# Mutating a nanobody against a YhbY family RNA-binding protein

The target was a YhbY family RNA-binding protein from a Betaproteobacteria bacterium.

Target sequence: MSAISPAERRALKARAQALDPVVLIGHDGLTAAVVAEIERALAAHELIKVRAGGMAREARALAMAEICERTGAAPVHSIGKVLLLWKENPQKREAERRRARALAAPIRSERPGSRSSSPPRGSAPRPGRRRTSR

Starting nanobody, numbered sequentially along the chain: QVQLQESGGGLVQAGGSLRLSCAASGRISRVALLGWYRQAPGKERELVATIARFQPPEYADSVRGRFTIARDNAKNTVYLQMNSLNPEDTAVYYCNAMYLRLRSSSVADYWGQGTQVTVSS

Computed backbone of the complex, before any changes:
Amino acid sequence: MSAISPAERRALKARAQALDPVVLIGHDGLTAAVVAEIERALAAHELIKVRAGGMAREARALAMAEICERTGAAPVHSIGKVLLLWKENPQKREAERRRARALAAPIRSERPGSRSSSPPRGSAPRPGRRRTSR
Amino acid sequence: QVQLQESGGGLVQAGGSLRLSCAASGRISRVALLGWYRQAPGKERELVATIARFQPPEYADSVRGRFTIARDNAKNTVYLQMNSLNPEDTAVYYCNAMYLRLRSSSVADYWGQGTQVTVSS
């Protein structure tokens, strides 16, 4: 987990105003499945809102601490029943930079990844072939 | 099971200082919410200070600037430094630890037996 500066915190809070929550903590609480969902959302978006609507204030404070401990996210802010979390994903940023360079380049090598140019279909025999009635 | 044991209370003159300690036996989660509460005779128990991991400490307005809560994870202990004490701080002080029950969103909590602080004028 990395600490964030007051200036970073203010910027993140401003960015977050337009976000909708992407994870809900339901009546079953902060389960392993919910934590995994939070990790996926952090990897995809870096800055997320998690809704903890069924929790009292103390439980929400405890949930924030538990999430940050388990995921490595930084706590940004807590507004009512919504938890705001940040986790930088350097791999996502590197991938975005590579894509931007590729879009700016006039020619790209056509070396196919073998997977991306495979036509669909391994052929399994299909039910309902019309060759003969069986 | 968690057991909490307070120590450090006693009699002190107004303007003096005391340091309370709360030692935990048993396993305390690194992310537990730890706190101090107090109860004066004839009054309800009230929050004094809390500390949670990744969050700044919180204090009751009546003690802000005079009291400091701190946690020592290596010693499994939480402290309350009390400075500039006045007679209105006279109370039994209780240590509290709260945990989130992960499957139910409910809170489990544990209390110490309390330590008396008496501030004479």
């Amino acid at each position: 987990m990395s600490a964030i500066s007051p200036a970073e915190r203010r910027a993140l809070k401003a960015r977050a105003q337009a976000l909708d929550p992407v994870v809900l903590i339901g009546h079953d609480g902060l389960t392993a499945a919910v934590v995994a969902e939070i990790e996926r959302a952090l990897a995809a978006h870096e800055l997320i809102k998690v809704r903890a609507g069924g929790m009292a204030r103390e439980a929400r404070a405890l949930a924030m601490a538990e999430i940050c401990e388990r995921t490595g996210a930084a706590p940004v802010h807590s507004i009512g029943k919504v938890l705001l979390l940040w986790k930088e994903n350097p791999q996502k940023r590197e991938a975005e930079r590579r894509r931007a360079r590729a879009l700016a380049a006039p020619i790209r090598s056509e070396r196919p990844g073998s997977r991306s140019s495979s036509p669909p279909r391994g052929s399994a025999p299909r039910p309902g072939r019309r060759r003969t009635s069986r | 099971q968690v057991q909490l044991q307070e120590s450090g209370g006693g009699l002190v003159q107004a303007g003096g200082s005391l340091r309370l300690s709360c030692a935990a036996s048993g396993r305390i989660s690194r992310v537990a919410l730890l706190g101090w509460y107090r109860q004066a005779p004839g009054k309800e128990r009230e929050l004094v200070a809390t500390i949670a991991r990744f969050q700044p400490p919180e204090y009751a307005d009546s003690v802000r600037g005079r009291f400091t809560i701190a946690r020592d994870n290596a010693k499994n202990t939480v402290y309350l430094q009390m400075n500039s004490l006045n007679p209105e701080d006279t109370a039994v002080y209780y240590c509290n630890a709260m945990y989130l029950r992960l499957r139910s969103s409910s809170v489990a909590d544990y209390w110490g037996q309390g330590t008396q602080v008496t501030v004479s004028s």

All structures and binding changes here were predicted by a computational model, not measured.

## L100S

In the nanobody's CDR3 loop, Leu100 packed against the target's Leu30, Met55, Ala59, Leu62 and Ala63. Replacing it with serine sharply reduced predicted binding, and the model could no longer place the nanobody reliably. A small, polar serine probably left this hydrophobic patch uncovered.

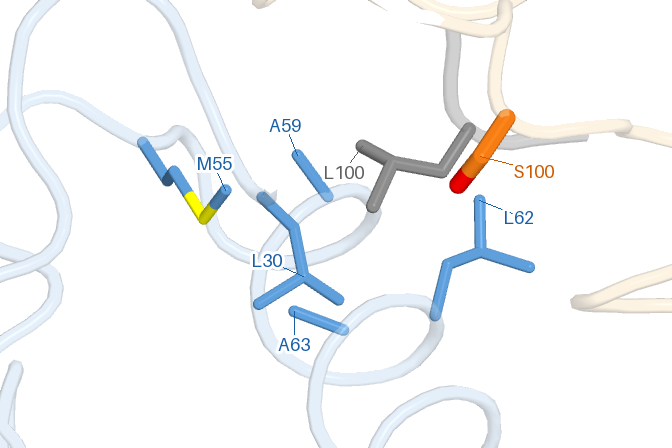
L100S overlaid on the earlier pose, with the old side chain gray, the new one orange, and target Leu30, Met55, Ala59, Leu62 and Ala63 blue. These views use one predicted model apiece and draw its polar contacts as dashes; only those that persist from model to model count as bonds in the text.

## S105E

Ser105, also in CDR3, hydrogen-bonded to the backbone of target Gly29 and rested against target Met55. The glutamate variant badly underperformed in silico and had no convincing pose. Its negative charge may have been unwelcome beside the target's Asp28.

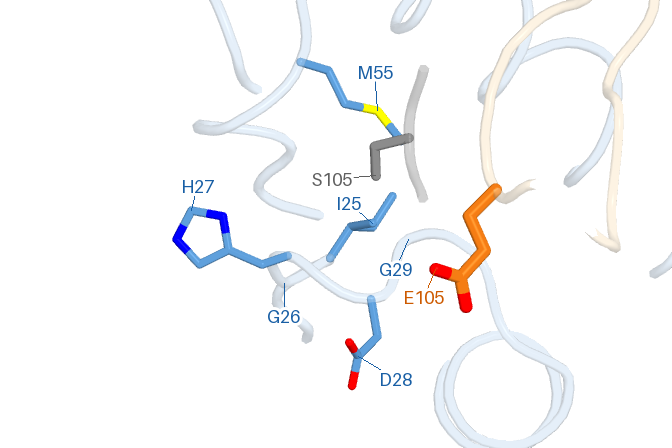
S105E overlaid on the earlier pose, near target Asp28, Gly29 and Met55.

## V31K and L100V

Val31 in CDR1 lay against the target's helical residues Ala65, Glu66 and Glu69, while Leu100 covered the hydrophobic patch. Changing both reduced predicted binding severely and left the pose uncertain. Lysine may have been too long despite the nearby acids, or valine too short to replace leucine.

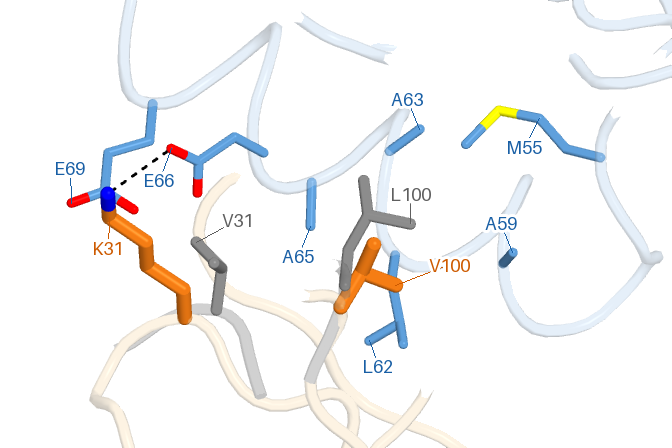
V31K and L100V, with target Met55, Leu62, Ala65, Glu66 and Glu69.

## V31I, S105N and V107A

This variant altered Val31 on the target helix, Ser105 beside target Gly29, and CDR3's Val107, which touched target Ala59 and Leu62. It fell far behind the starting design in silico. No dependable pose emerged to show which of these modest-looking mutations was responsible.

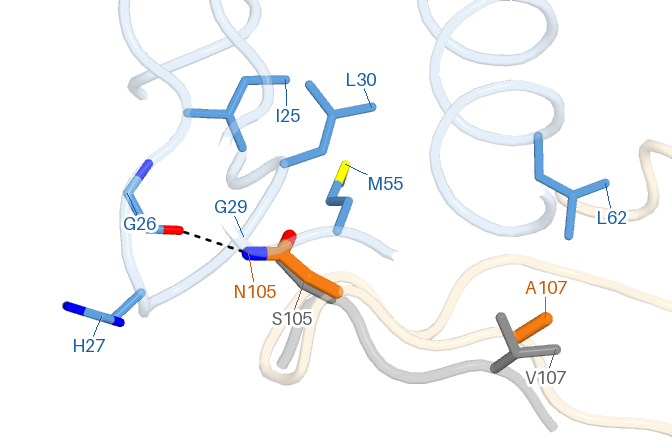
S105N and V107A, with target Gly29, Leu30, Met55 and Leu62.

## L100F and L102T

Along with Leu100 on the hydrophobic patch, this variant changed CDR3's Leu102, which touched target Glu66 and shared a backbone hydrogen bond with target Leu30. Predicted binding improved, making this the best design so far.

Phe100 packed against target Leu30, Leu62 and Glu66, while Thr102 had no consistent partner. The nanobody's Ser105 traded target Gly29 and Met55 for Thr31, and its Met98 lost contact with target Glu58. The flat aromatic ring may have seated the loop better, though the two mutations were not tested separately.

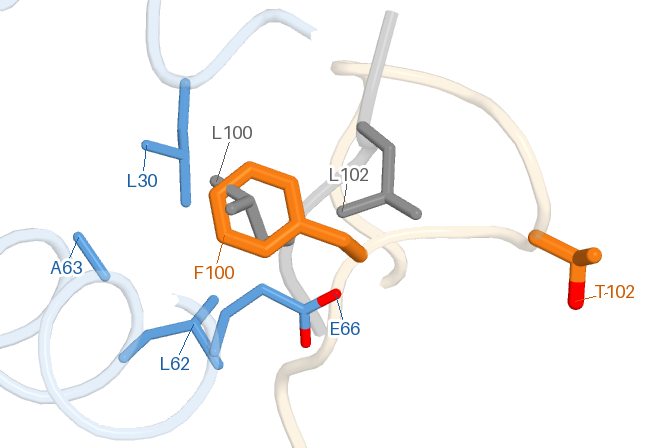
L100F and L102T, with the old binder overlaid on the new pose, beside target Leu30, Leu62, Ala63 and Glu66.

## R30S

Arg30 in CDR1 formed a salt bridge with target Glu69. With serine there, predicted binding was essentially unchanged, and the mutation was not kept. Ser30 only grazed Glu69, so the bridge seemed dispensable, perhaps because the nanobody's Arg53 paired with the same glutamate.

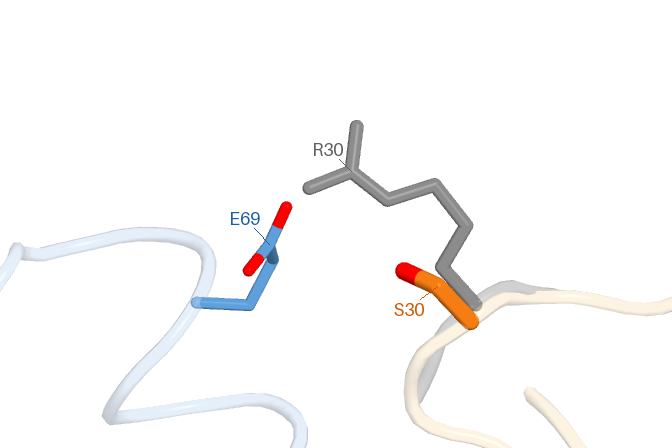
R30S beside target Glu69.

## V31T

Threonine is nearly the same shape as Val31, which still sat against target Ala65, Glu66 and Glu69. This variant outperformed its parent in silico and became the best design so far. Thr31 kept that packing and added a hydrogen bond to target Glu66. Its hydroxyl likely supplied a partner for the acid without demanding more room.

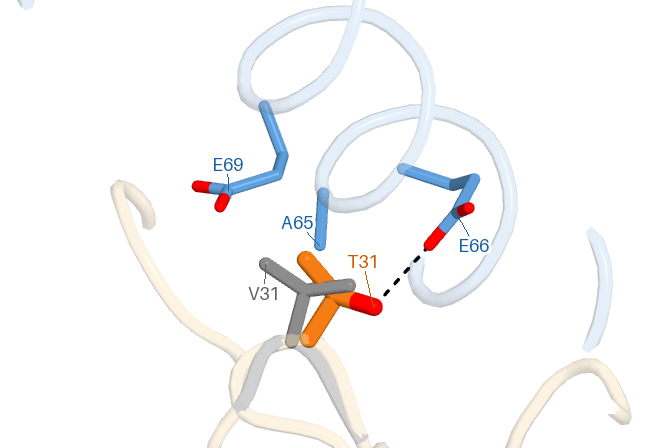
V31T against target Ala65, Glu66 and Glu69.

## L33M, R53K and F100V

Leu33 in CDR1 touched target Glu58 and Leu62, Arg53 in CDR2 paired with target Glu69, and Phe100 covered target Leu30, Leu62 and Glu66. Mutating all three brought a large drop in predicted binding, with no trustworthy pose. Shrinking the ring to valine was a plausible cause, but the other mutations could have contributed.

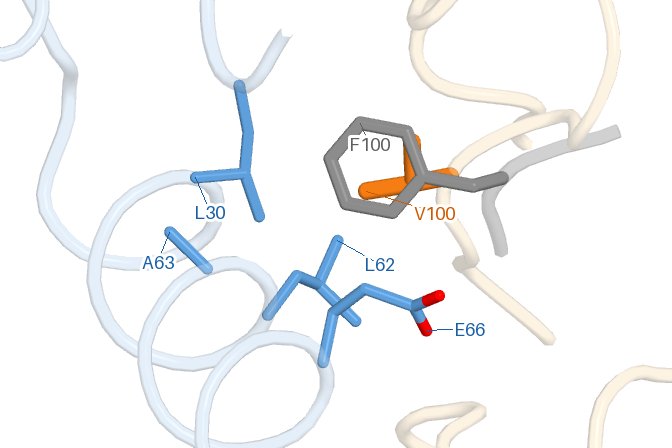
F100V, with target Leu30, Leu62, Ala63 and Glu66.

## F54G, E58R and F100L

In CDR2, Phe54 packed against target Met1, Ala65, Cys68, Glu69 and Pro75, and the nanobody's Glu58 formed a salt bridge with target Arg57. Both were changed, and Phe100, beside target Leu62, reverted to leucine. Predicted binding was greatly reduced, and the model settled on no clear pose. Leucine had been tolerated at the start, so suspicion fell mainly on losing the Phe54 ring and setting arginine against arginine.

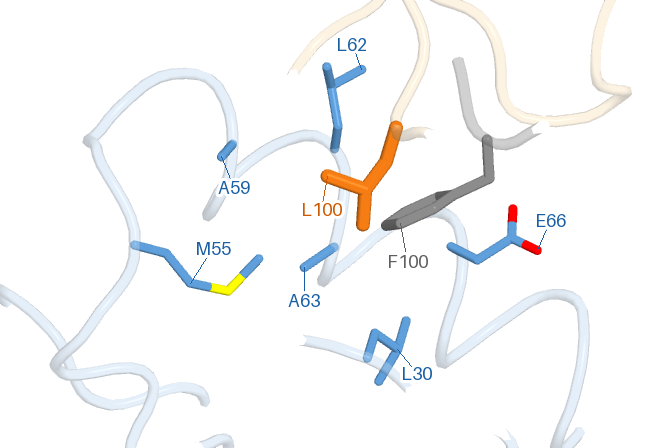
F100L, with target Leu30, Met55, Leu62 and Glu66.

## R53K

Here the nanobody's Arg53, partner of target Glu69, was mutated alone. The variant performed about as well as the best design so far in silico and was not adopted. Lys53 preserved the salt bridge, suggesting that either positive side chain would serve, and that R53K alone did not explain the earlier triple mutant's decline.

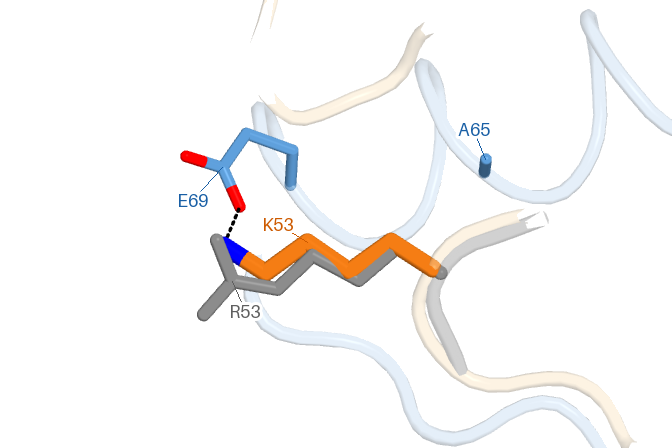
R53K, with target Ala65 and Glu69.

## T31D and F54Y

The nanobody's Thr31 hydrogen-bonded to target Glu66, and its Phe54 nestled among target Met1, Ala65, Cys68, Glu69 and Pro75. Swapping in aspartate and tyrosine cut predicted binding drastically and left the pose unresolved. The target's Glu66 and Glu69 may have repelled the aspartate, or tyrosine's hydroxyl may have fitted the largely nonpolar site poorly.

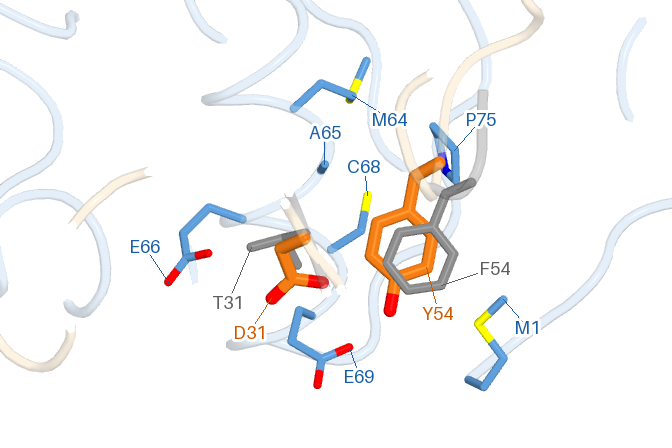
T31D and F54Y overlaid on the earlier pose, with target Met1, Glu66, Cys68, Glu69 and Pro75.

## Y99I, F100Y and V107A

All three CDR3 residues met target Leu62: Tyr99 only brushed it, Val107 packed against it, and Phe100 spanned it along with Leu30 and Glu66. The variant underperformed by a wide margin in silico.

The pose shifted. Tyr100 reached additional target residues, Met55, Ala59 and Ala63, while Ala107 moved to target Glu58 and Ile99 stayed marginal. New contacts formed elsewhere too, but the nanobody's Leu33 lost its packing and its Gln55 lost a hydrogen bond to the backbone of target Ala61. The gains apparently did not make up for those losses.

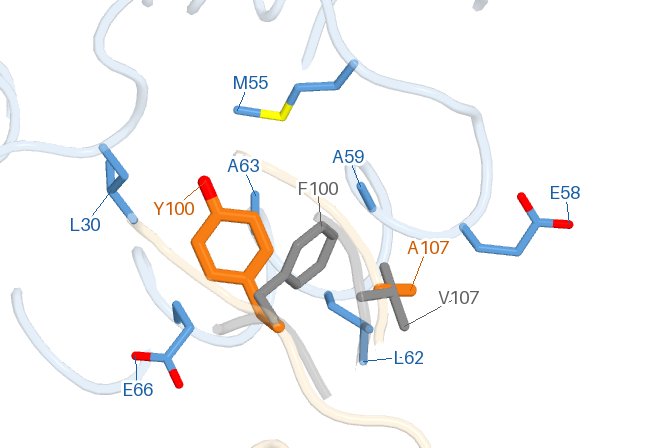
F100Y and V107A, with the old binder overlaid on the new pose, near target Leu30, Met55, Glu58 and Leu62.

## A32N, F100T and S105V

The nanobody's Ala32, in CDR1, skimmed target Leu62, and its Ser105 now made only glancing contact with target Asp28 and Leu30. Both were mutated along with Phe100 on the hydrophobic patch. Predicted binding fell steeply, and no reliable pose was found. The cause was not isolated, but the result echoed the other variants with a small residue at position 100.

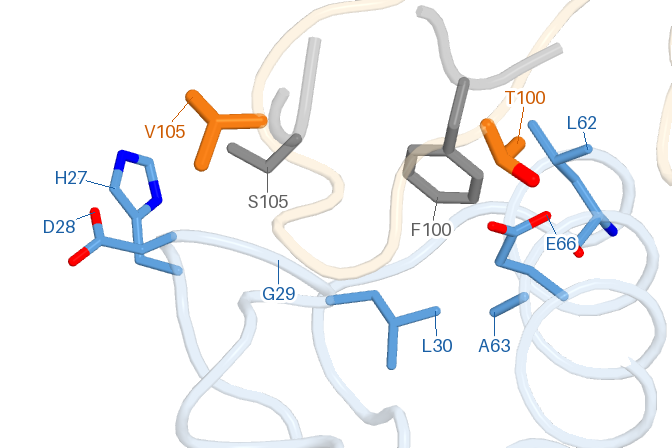
F100T and S105V overlaid on the earlier pose, with target Asp28, Leu30, Leu62 and Glu66.

## F100W

This variant enlarged the Phe100 ring that lay over target Leu30, Leu62 and Glu66. Predicted binding was reduced, though less severely than in the preceding variant. Trp100 kept those partners and added target Met55, so the contacts did not explain the loss. The larger ring may have fitted less comfortably.

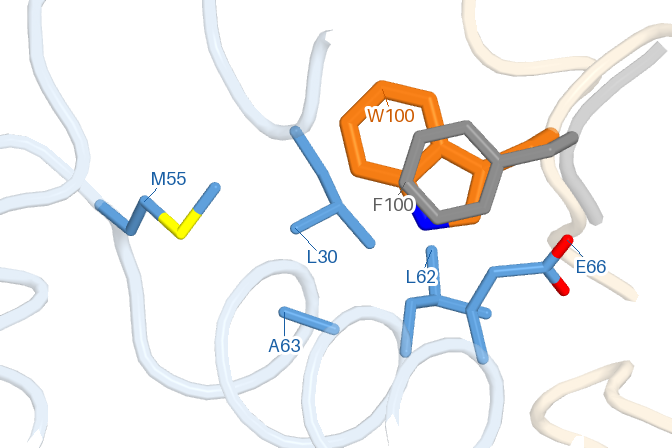
F100W, with target Leu30, Met55, Leu62 and Glu66.

## R30S, M98K and S105L

The nanobody's Arg30 still paired with target Glu69. In CDR3, Met98 hardly reached target Leu62, and Ser105 sat loosely by target Asp28 and Leu30. Together the three mutations improved predicted binding and were kept.

Leu105 packed against the target's Thr31, Ala32 and Arg70, and the nanobody's Thr102 gained a backbone hydrogen bond to that arginine. Ser30 and Lys98 made little contact. Since R30S alone had been neutral, the leucine's new packing was a likely source of the gain, although a contribution from Lys98 could not be excluded.

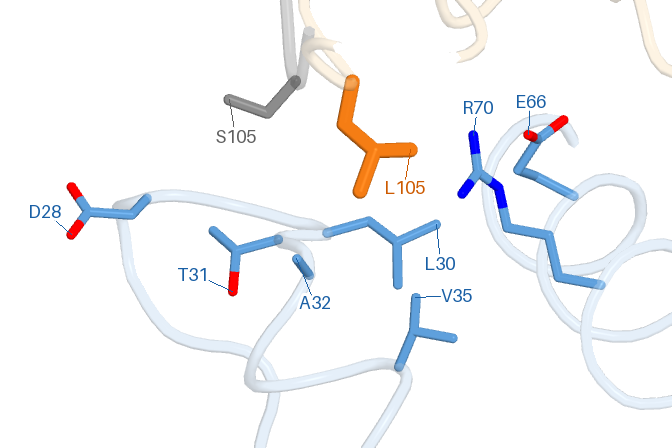
S105L, with target Thr31, Ala32 and Arg70.

## The final design

The best design overall carried R30S, V31T, M98K, L100F, L102T and S105L. It far outperformed the starting nanobody in silico, and its interface was predicted with confidence.

Final sequence: QVQLQESGGGLVQAGGSLRLSCAASGRISSTALLGWYRQAPGKERELVATIARFQPPEYADSVRGRFTIARDNAKNTVYLQMNSLNPEDTAVYYCNAKYFRTRSLSVADYWGQGTQVTVSS

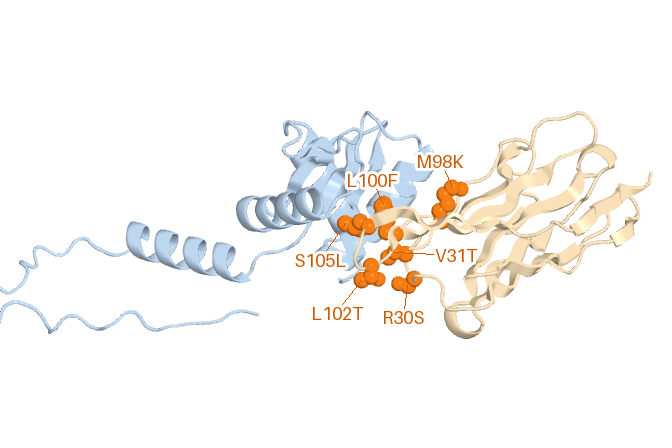
The final complex, with the target pale blue, the nanobody pale orange and the mutated side chains as orange spheres.

## What the predictions favor

The predictions favored a substantial hydrophobic side chain at nanobody position 100, over target Leu30 and Leu62. Phenylalanine, introduced alongside Thr102, did best, and leucine was workable. Nanobody Leu33 and Val107 also covered target Leu62, while Phe54 filled a second site around target Cys68 and Pro75, although none of the three was mutated alone. Leu105 appeared to extend the interface toward target Thr31, Ala32 and Arg70.

Along the target's acidic Glu66 and Glu69, the model preferred a compact hydrogen-bond donor, threonine, at nanobody position 31 and accepted arginine or lysine at 53. Position 30 needed no charge. The nanobody's Glu58 paired with target Arg57, and its Gln55 and framework Tyr37 hydrogen-bonded to target Ala61 and Glu58, respectively.

The clearest things to avoid were serine or tryptophan at nanobody position 100 and glutamate at 105. Valine, threonine or tyrosine at 100, charged residues at 31, replacing Phe54 and reversing the charge at 58 also looked risky, but appeared only in combinations. Touching more of the target did not by itself improve predicted binding.